The target is a protein from Pseudoalteromonas with an IclR-type helix-turn-helix domain, and the sequence here may cover only part of it. The site is a largely helical surface mixing hydrophobic, polar and charged side chains.

Target sequence: MNSQYTSDQIQRVLRLVELMAGHEIEGIEPNQLASELQTSKADVTRLLANLSQAGWAERLPANEKRWRLHKKLVQLSNTVDHNMKTVLRNLQIERNNYSVLG

The starting design is a 92-residue minibinder: SSFVVLSEEQKEYAIKNFNILKELEEEKKEEGDELEVEILKALIERLRELMEKNGVSEDDFAEISEEERKSLRKSLKEFVSGIKEIVESNNQ

Modelled complex:
Amino acid sequence: MNSQYTSDQIQRVLRLVELMAGHEIEGIEPNQLASELQTSKADVTRLLANLSQAGWAERLPANEKRWRLHKKLVQLSNTVDHNMKTVLRNLQIERNNYSVLG
Amino acid sequence: SSFVVLSEEQKEYAIKNFNILKELEEEKKEEGDELEVEILKALIERLRELMEKNGVSEDDFAEISEEERKSLRKSLKEFVSGIKEIVESNNQ
């Protein structure tokens, strides 16, 4: 097993989840995720499909271009890793100071 | 790359999760599950960095009840398992 390649894959999954956190209502488009991860839309689409297969992500029903974290993963984060959920939400607030108001 | 400020309650949870992740890492090393060990290492490192930025030492103490320990272990194992599945699918 290539340890460096495996570590990079794990970090990509964690970063993708981090970026999607806080967009549970409006979802986020693959193009924006690709820009944030500095990778291709094709790469992001494959990662999202893999998350979806694991039950961690889904397309937004009202706008299929957008994706959000599945309720299953959100509930798991609440139960197990309260600090990780809080970290993810606080990152979203720091990135956009108006997220609390709007 | 963002800096997160933790409340005192959040610092306590960080210590608890850190301790349980370390326990799980040792167990998976003994079982020989290389992928789960790498996942646990990644989670431990991300949490360690967050704790350090908030002035929390990995040697700080937080009491974990037996019920709390069972719940955290179960949920953290499920989280690791999910990451493992995603990584394995991505390698196909």

Every structure here is a prediction, and every verdict on binding is computed from those structures rather than measured.

## Position 87

What does V87W do to the starting design, where binder Val87 in helix 3 rests against target Gln9 and Ile10? It is predicted to diminish binding sharply. No reliable complex emerges, perhaps because the large indole ring cannot fit valine's space. The starting design remains the current lead.

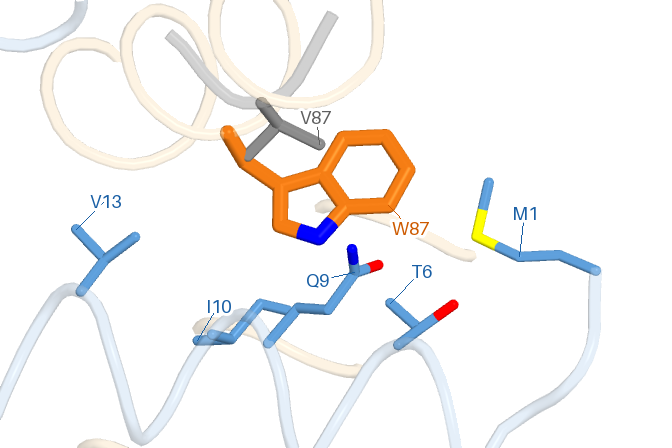
V87W, with the old side chain in gray, the new one in orange, and target residues including Gln9 and Ile10 in blue. Only one of the repeated predictions is pictured each time, with dashes for its possible hydrogen bonds; the text goes by what most predictions agree on, which may be fewer bonds.

## Positions 13, 75 and 89

How do Y13R, S75A and S89G fare together? Binder Tyr13 in helix 1 touches target His82, while in helix 3 Ser75 grazes target Leu76, Thr79 and Val80, and Ser89 meets target Asn50.

The calculation favors this step, which becomes the current lead. Ala75 settles against target Thr79, but Arg13 has no stable partner, Gly89 only brushes target Asn50, and binder Asn90 loses its hydrogen bond to target Gln9. These contacts do not explain the gain, and no single mutation can take credit.

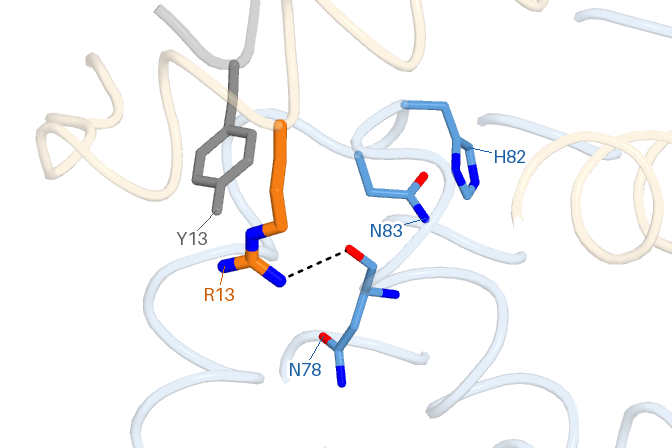
Y13R beside target Asn78, His82 and Asn83.

## Position 90

What follows from N90L, now that binder Asn90 only skims target Gln9, Arg46, Leu47 and Asn50? It is predicted to boost binding and joins the current lead. Leucine packs against all four and makes a backbone hydrogen bond to target Arg46. A hydrophobic side chain probably fills this space better than a loosely held amide.

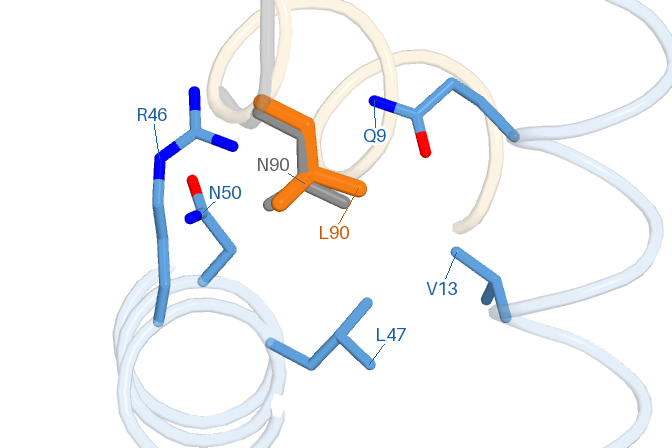
N90L among target Gln9, Arg46, Leu47 and Asn50.

## Position 78

Does E78R matter where binder Glu78 in helix 3 lies against target Leu76? Predicted binding is essentially unchanged, and the mutation is left behind. Arginine keeps the same contact, which likely depends on the side chain's carbon stem more than its charge.

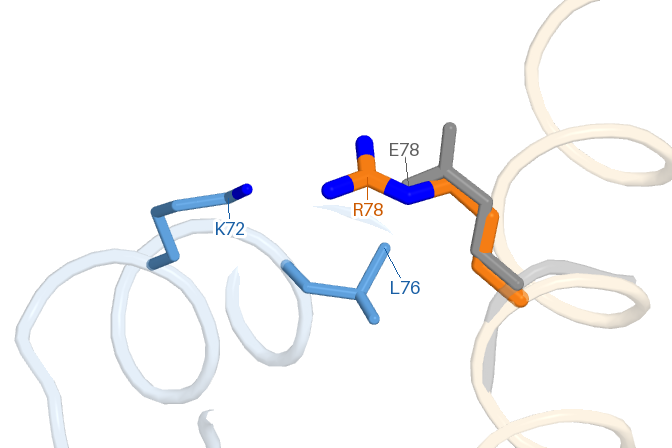
E78R near target Lys72 and Leu76.

## Positions 42, 75 and 86

What about A42Y, A75I and I86K at once? Binder Ala42 in helix 2 grazes target Ile10, Gln11 and Leu14, and Ala75 touches target Thr79. Ile86 in helix 3 nestles among target Val13, Asn50, Leu51, Ala54 and Trp56.

The calculation strongly disfavors the set and yields no dependable placement. Burying lysine's charge in a mostly hydrophobic patch is a plausible cause, but the two enlarged side chains could also contribute.

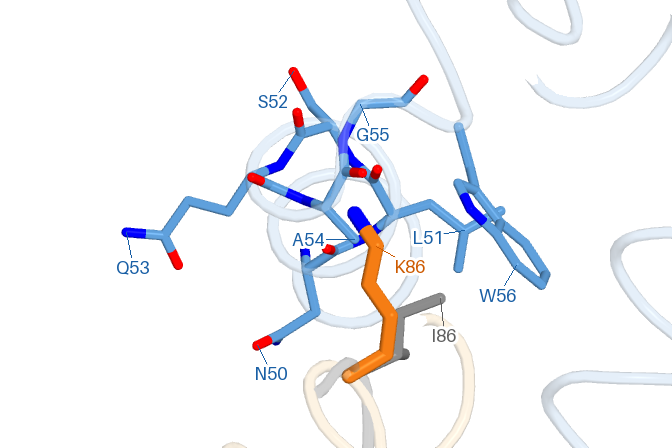
I86K near target Asn50, Leu51, Ala54 and Trp56, with the variant laid onto the earlier design's pose.

## Position 76

How does L76N fare, given that binder Leu76 in helix 3 contacts target Val80? This step is favored by the calculation and is carried forward. The smaller, polar asparagine touches the same valine, so the contacts leave the improvement unexplained.

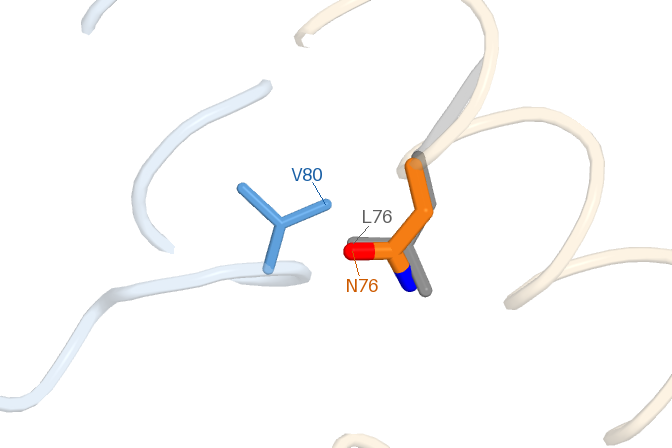
L76N beside target Val80.

## Position 79

What happens with F79L, where binder Phe79 in helix 3 spans target Leu14, Trp56, Leu73 and Leu76? The calculation shows no real preference, so phenylalanine stays. Leucine keeps only target Trp56 and Leu76, while binder Leu35 picks up target Met1. The aromatic ring appears dispensable.

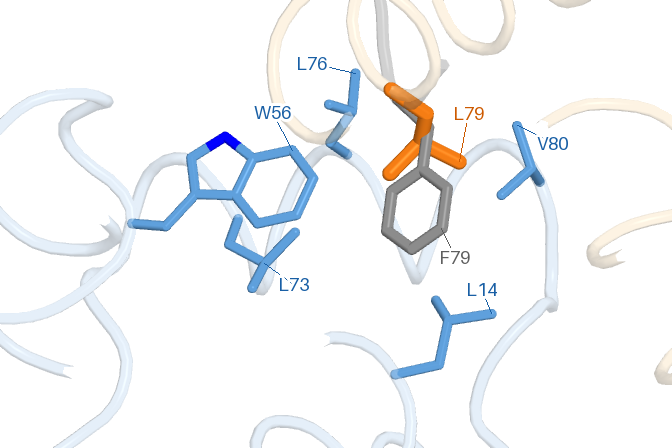
F79L facing target Leu14, Trp56, Leu73 and Leu76.

## Position 13

Does R13L make a difference when binder Arg13 has no consistent target contact? Predicted binding holds level, and arginine is kept. Leucine merely brushes target Asn78 and Thr79, suggesting a position at the edge of the interface.

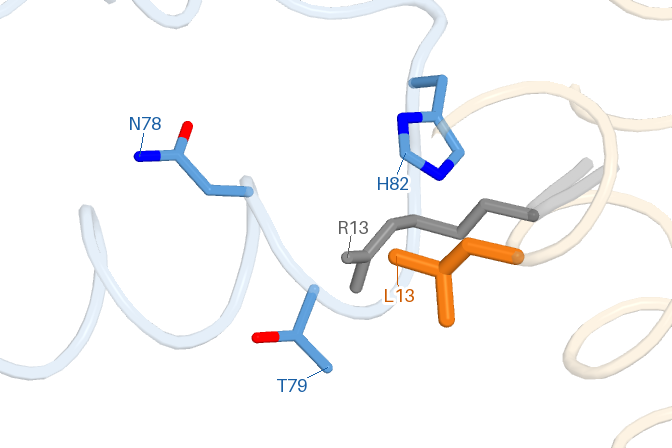
R13L near target Asn78, Thr79 and His82.

## Position 76 again

What does N76I do where binder Asn76 meets target Val80? It is predicted to diminish binding, so asparagine stays. Isoleucine also touches that valine. Both aliphatic residues trail asparagine here, although the contacts do not show why.

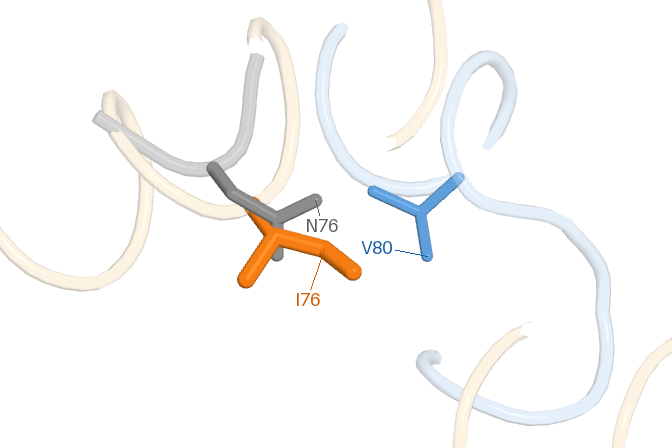
N76I beside target Val80.

## Position 91

How about N91D near the end of helix 3, where binder Asn91 lightly touches target Tyr5 and Gln9? The calculation is indifferent, and the current lead stands. Aspartate hydrogen-bonds to target Tyr5 and binder Leu21 reaches target His82, but binder Glu34 leaves target Met1. A hydrogen bond at the rim may add little, since water competes for it.

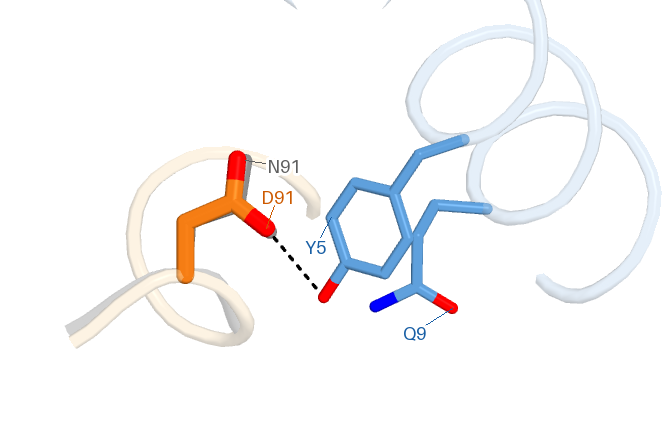
N91D beside target Tyr5 and Gln9.

## Position 46

What comes of R46L, where binder Arg46 in helix 2 lies on target Leu14 and forms a salt bridge with target Glu18? The calculation disfavors it, and arginine is retained. Binder Leu46 and Leu50 now meet target Val87, binder Phe79 reaches target Met84, and binder Lys53 pairs with target Glu94. These gains apparently cannot replace arginine's contacts.

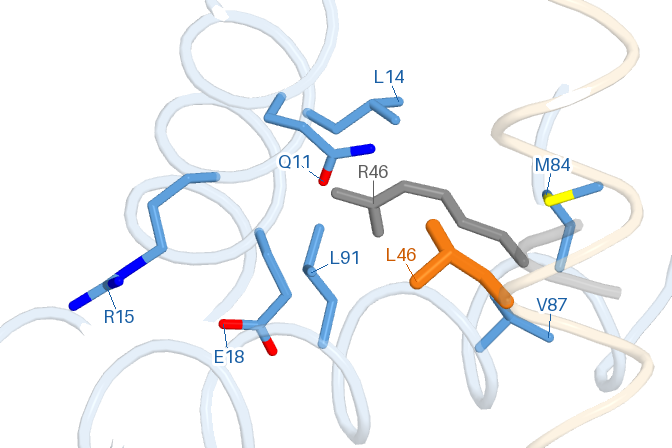
R46L with target Leu14, Glu18 and Val87.

## Position 79 again

How does F79V affect the patch of target Leu14, Trp56, Leu73 and Leu76 under binder Phe79? Predicted binding is about the same, and the mutation is not adopted. Valine reaches only target Leu76. As with leucine, fewer contacts carry no evident cost, so hydrophobic side chains of several sizes seem to serve.

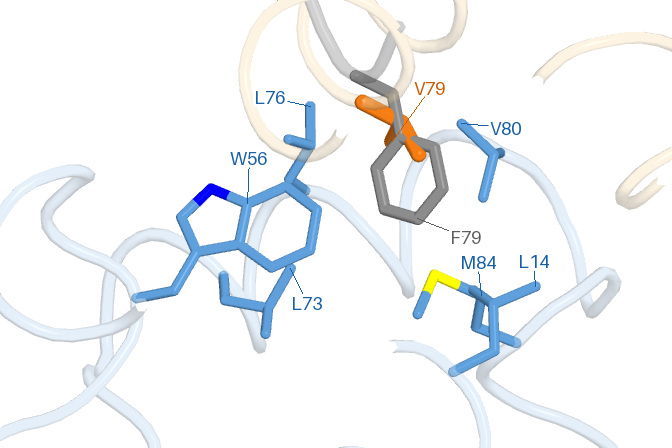
F79V facing target Leu14, Trp56, Leu73 and Leu76.

## Positions 13, 75 and 82

What if R13L, A75S and G82D are combined? Binder Arg13 lacks a regular partner, Ala75 rests on target Thr79, and Gly82 in helix 3 skims target Ala54 and Trp56.

This step is predicted to diminish binding and is dropped. Asp82 packs against and hydrogen-bonds to target Trp56 and forms a salt bridge with target Lys72, while Ser75 and Leu13 make only glancing contacts. Since R13L alone is neutral, looser packing at 75 or the cost of partly burying aspartate may be responsible.

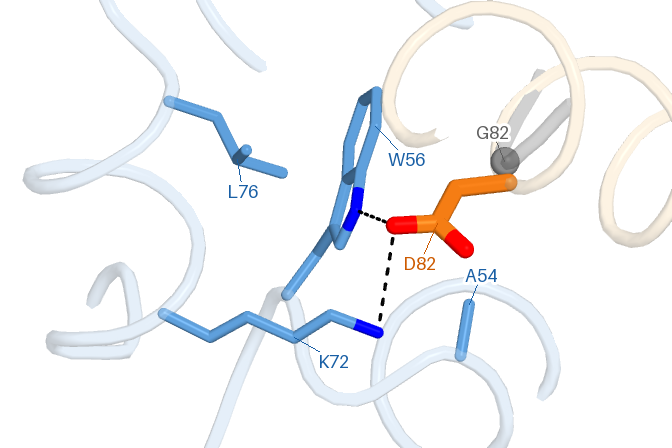
G82D among target Ala54, Trp56, Lys72 and Leu76.

## Position 46 again

How does R46A fare in place of the binder arginine that contacts target Leu14 and Glu18? It is disfavored by the calculation and set aside. Alanine scarcely reaches target Val87, and binder Asn76 loses target Val80. Both replacements at 46 give up the salt bridge and the Leu14 packing, a likely shared cause.

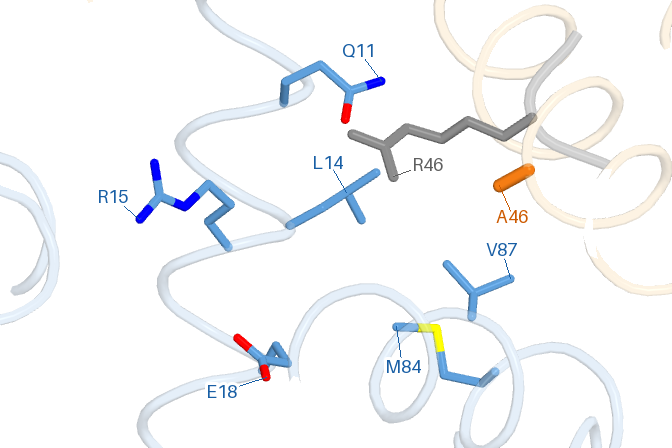
R46A with target Leu14, Glu18 and Val87.

## Position 85

What does E85F bring where binder Glu85 in helix 3 touches target Ala54? Predicted binding shows no clear shift, so glutamate stays. Phenylalanine keeps that contact and adds target Gln53, but may be too exposed to gain much.

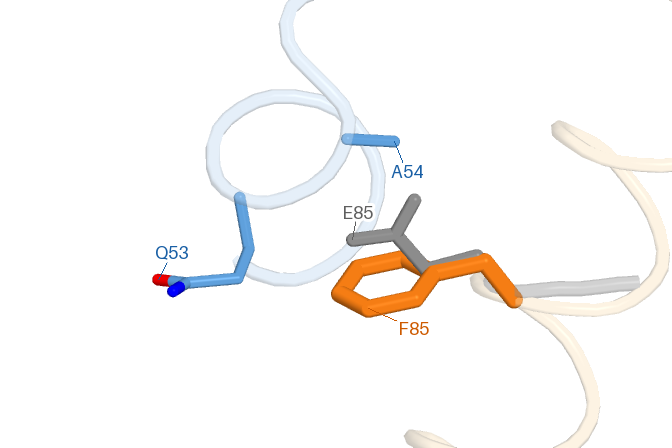
E85F beside target Gln53 and Ala54.

## Positions 75, 85 and 90

How do A75D, E85W and L90W work together? Binder Ala75 touches target Thr79, Glu85 touches target Ala54, and Leu90 sits among target Gln9, Arg46, Leu47 and Asn50.

They are predicted to diminish binding greatly, and none is kept. Asp75 and Trp85 retain the old partners, while Trp90 meets target Arg12, Val13 and Leu47. Binder Phe79 and Ile83 both lose target Trp56 and find other contacts. Added bulk may shift helix 3, though no mutation can be singled out.

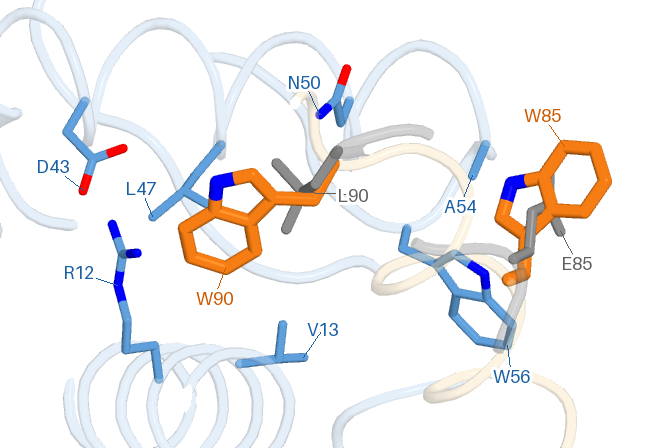
L90W and E85W with target Arg12, Val13, Leu47, Ala54 and Trp56.

## Position 42

What is the effect of A42L, where binder Ala42 only just reaches target Ile10, Gln11 and Leu14? The calculation disfavors it, so alanine stays. Leucine presses against target Ser7, Ile10 and Gln11, and binder Glu38 gains target Ile10, while binder Glu34 loses target Met1. The extra bulk may nudge helix 2 out of place.

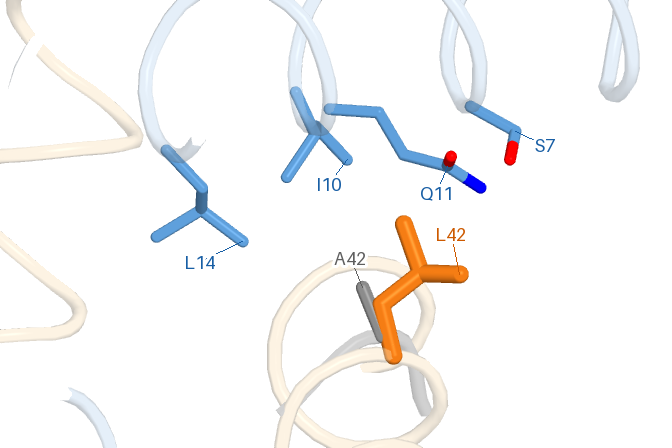
A42L against target Ser7, Ile10, Gln11 and Leu14.

## Position 90 again

Does L90I change matters where binder Leu90 contacts target Gln9, Arg46, Leu47 and Asn50? The calculation rates the two about equally, and leucine remains. Isoleucine keeps target Leu47 and Asn50, suggesting that hydrophobic packing against this pair is enough.

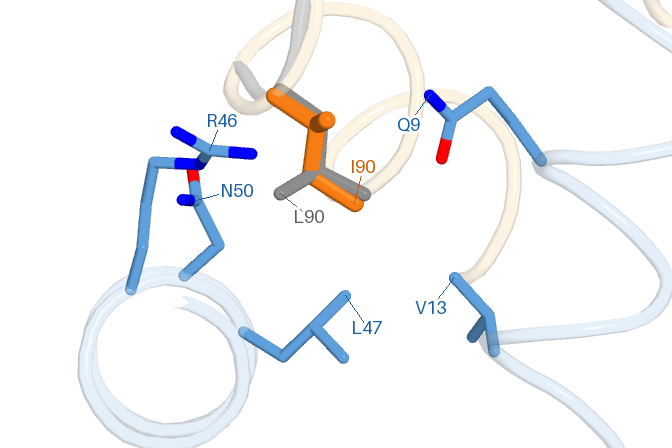
L90I among target Gln9, Arg46, Leu47 and Asn50.

## What the target wants

The best design overall carries Y13R, S75A, L76N, S89G and N90L. Its interface is confidently modelled, and it is predicted to bind far better than the starting design.

Final sequence: SSFVVLSEEQKERAIKNFNILKELEEEKKEEGDELEVEILKALIERLRELMEKNGVSEDDFAEISEEERKSLRKANKEFVSGIKEIVEGLNQ

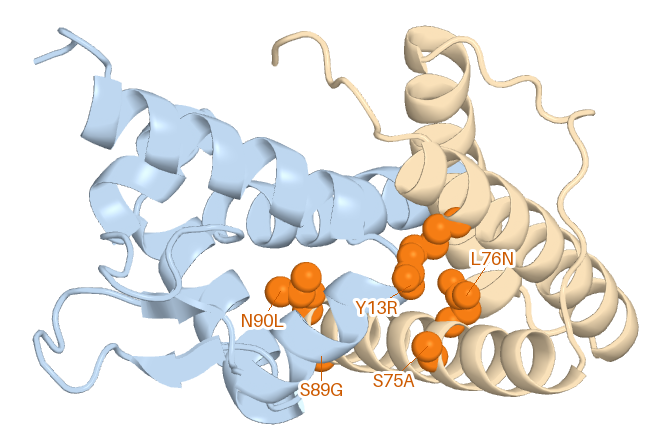
The whole final complex, with the target pale blue, the binder pale orange, and side chains that differ from the start as orange spheres.

The predictions favor a largely hydrophobic face on binder helix 3: Ile83 and Ile86 against target Trp56, Val87 against target Ile10, and leucine or isoleucine at 90 against target Leu47 and Asn50. Binder position 79 accepts phenylalanine, leucine or valine, while 76 does best with asparagine. On binder helix 2, Ile39 and Leu43 cover target Ile10 and Leu14, and the predictions favor a small residue at 42 and arginine at 46, paired with target Glu18. Binder positions 13, 78, 85 and 91 tolerate the single mutations tried.

The calculations argue against tryptophan at binder position 87, leucine at 42, isoleucine at 76, and removing binder Arg46. Lysine at 86, aspartate at 75 or 82, and tryptophan at 90 are suspect, but appear only in combinations. Extra contacts alone do not reliably boost predicted binding.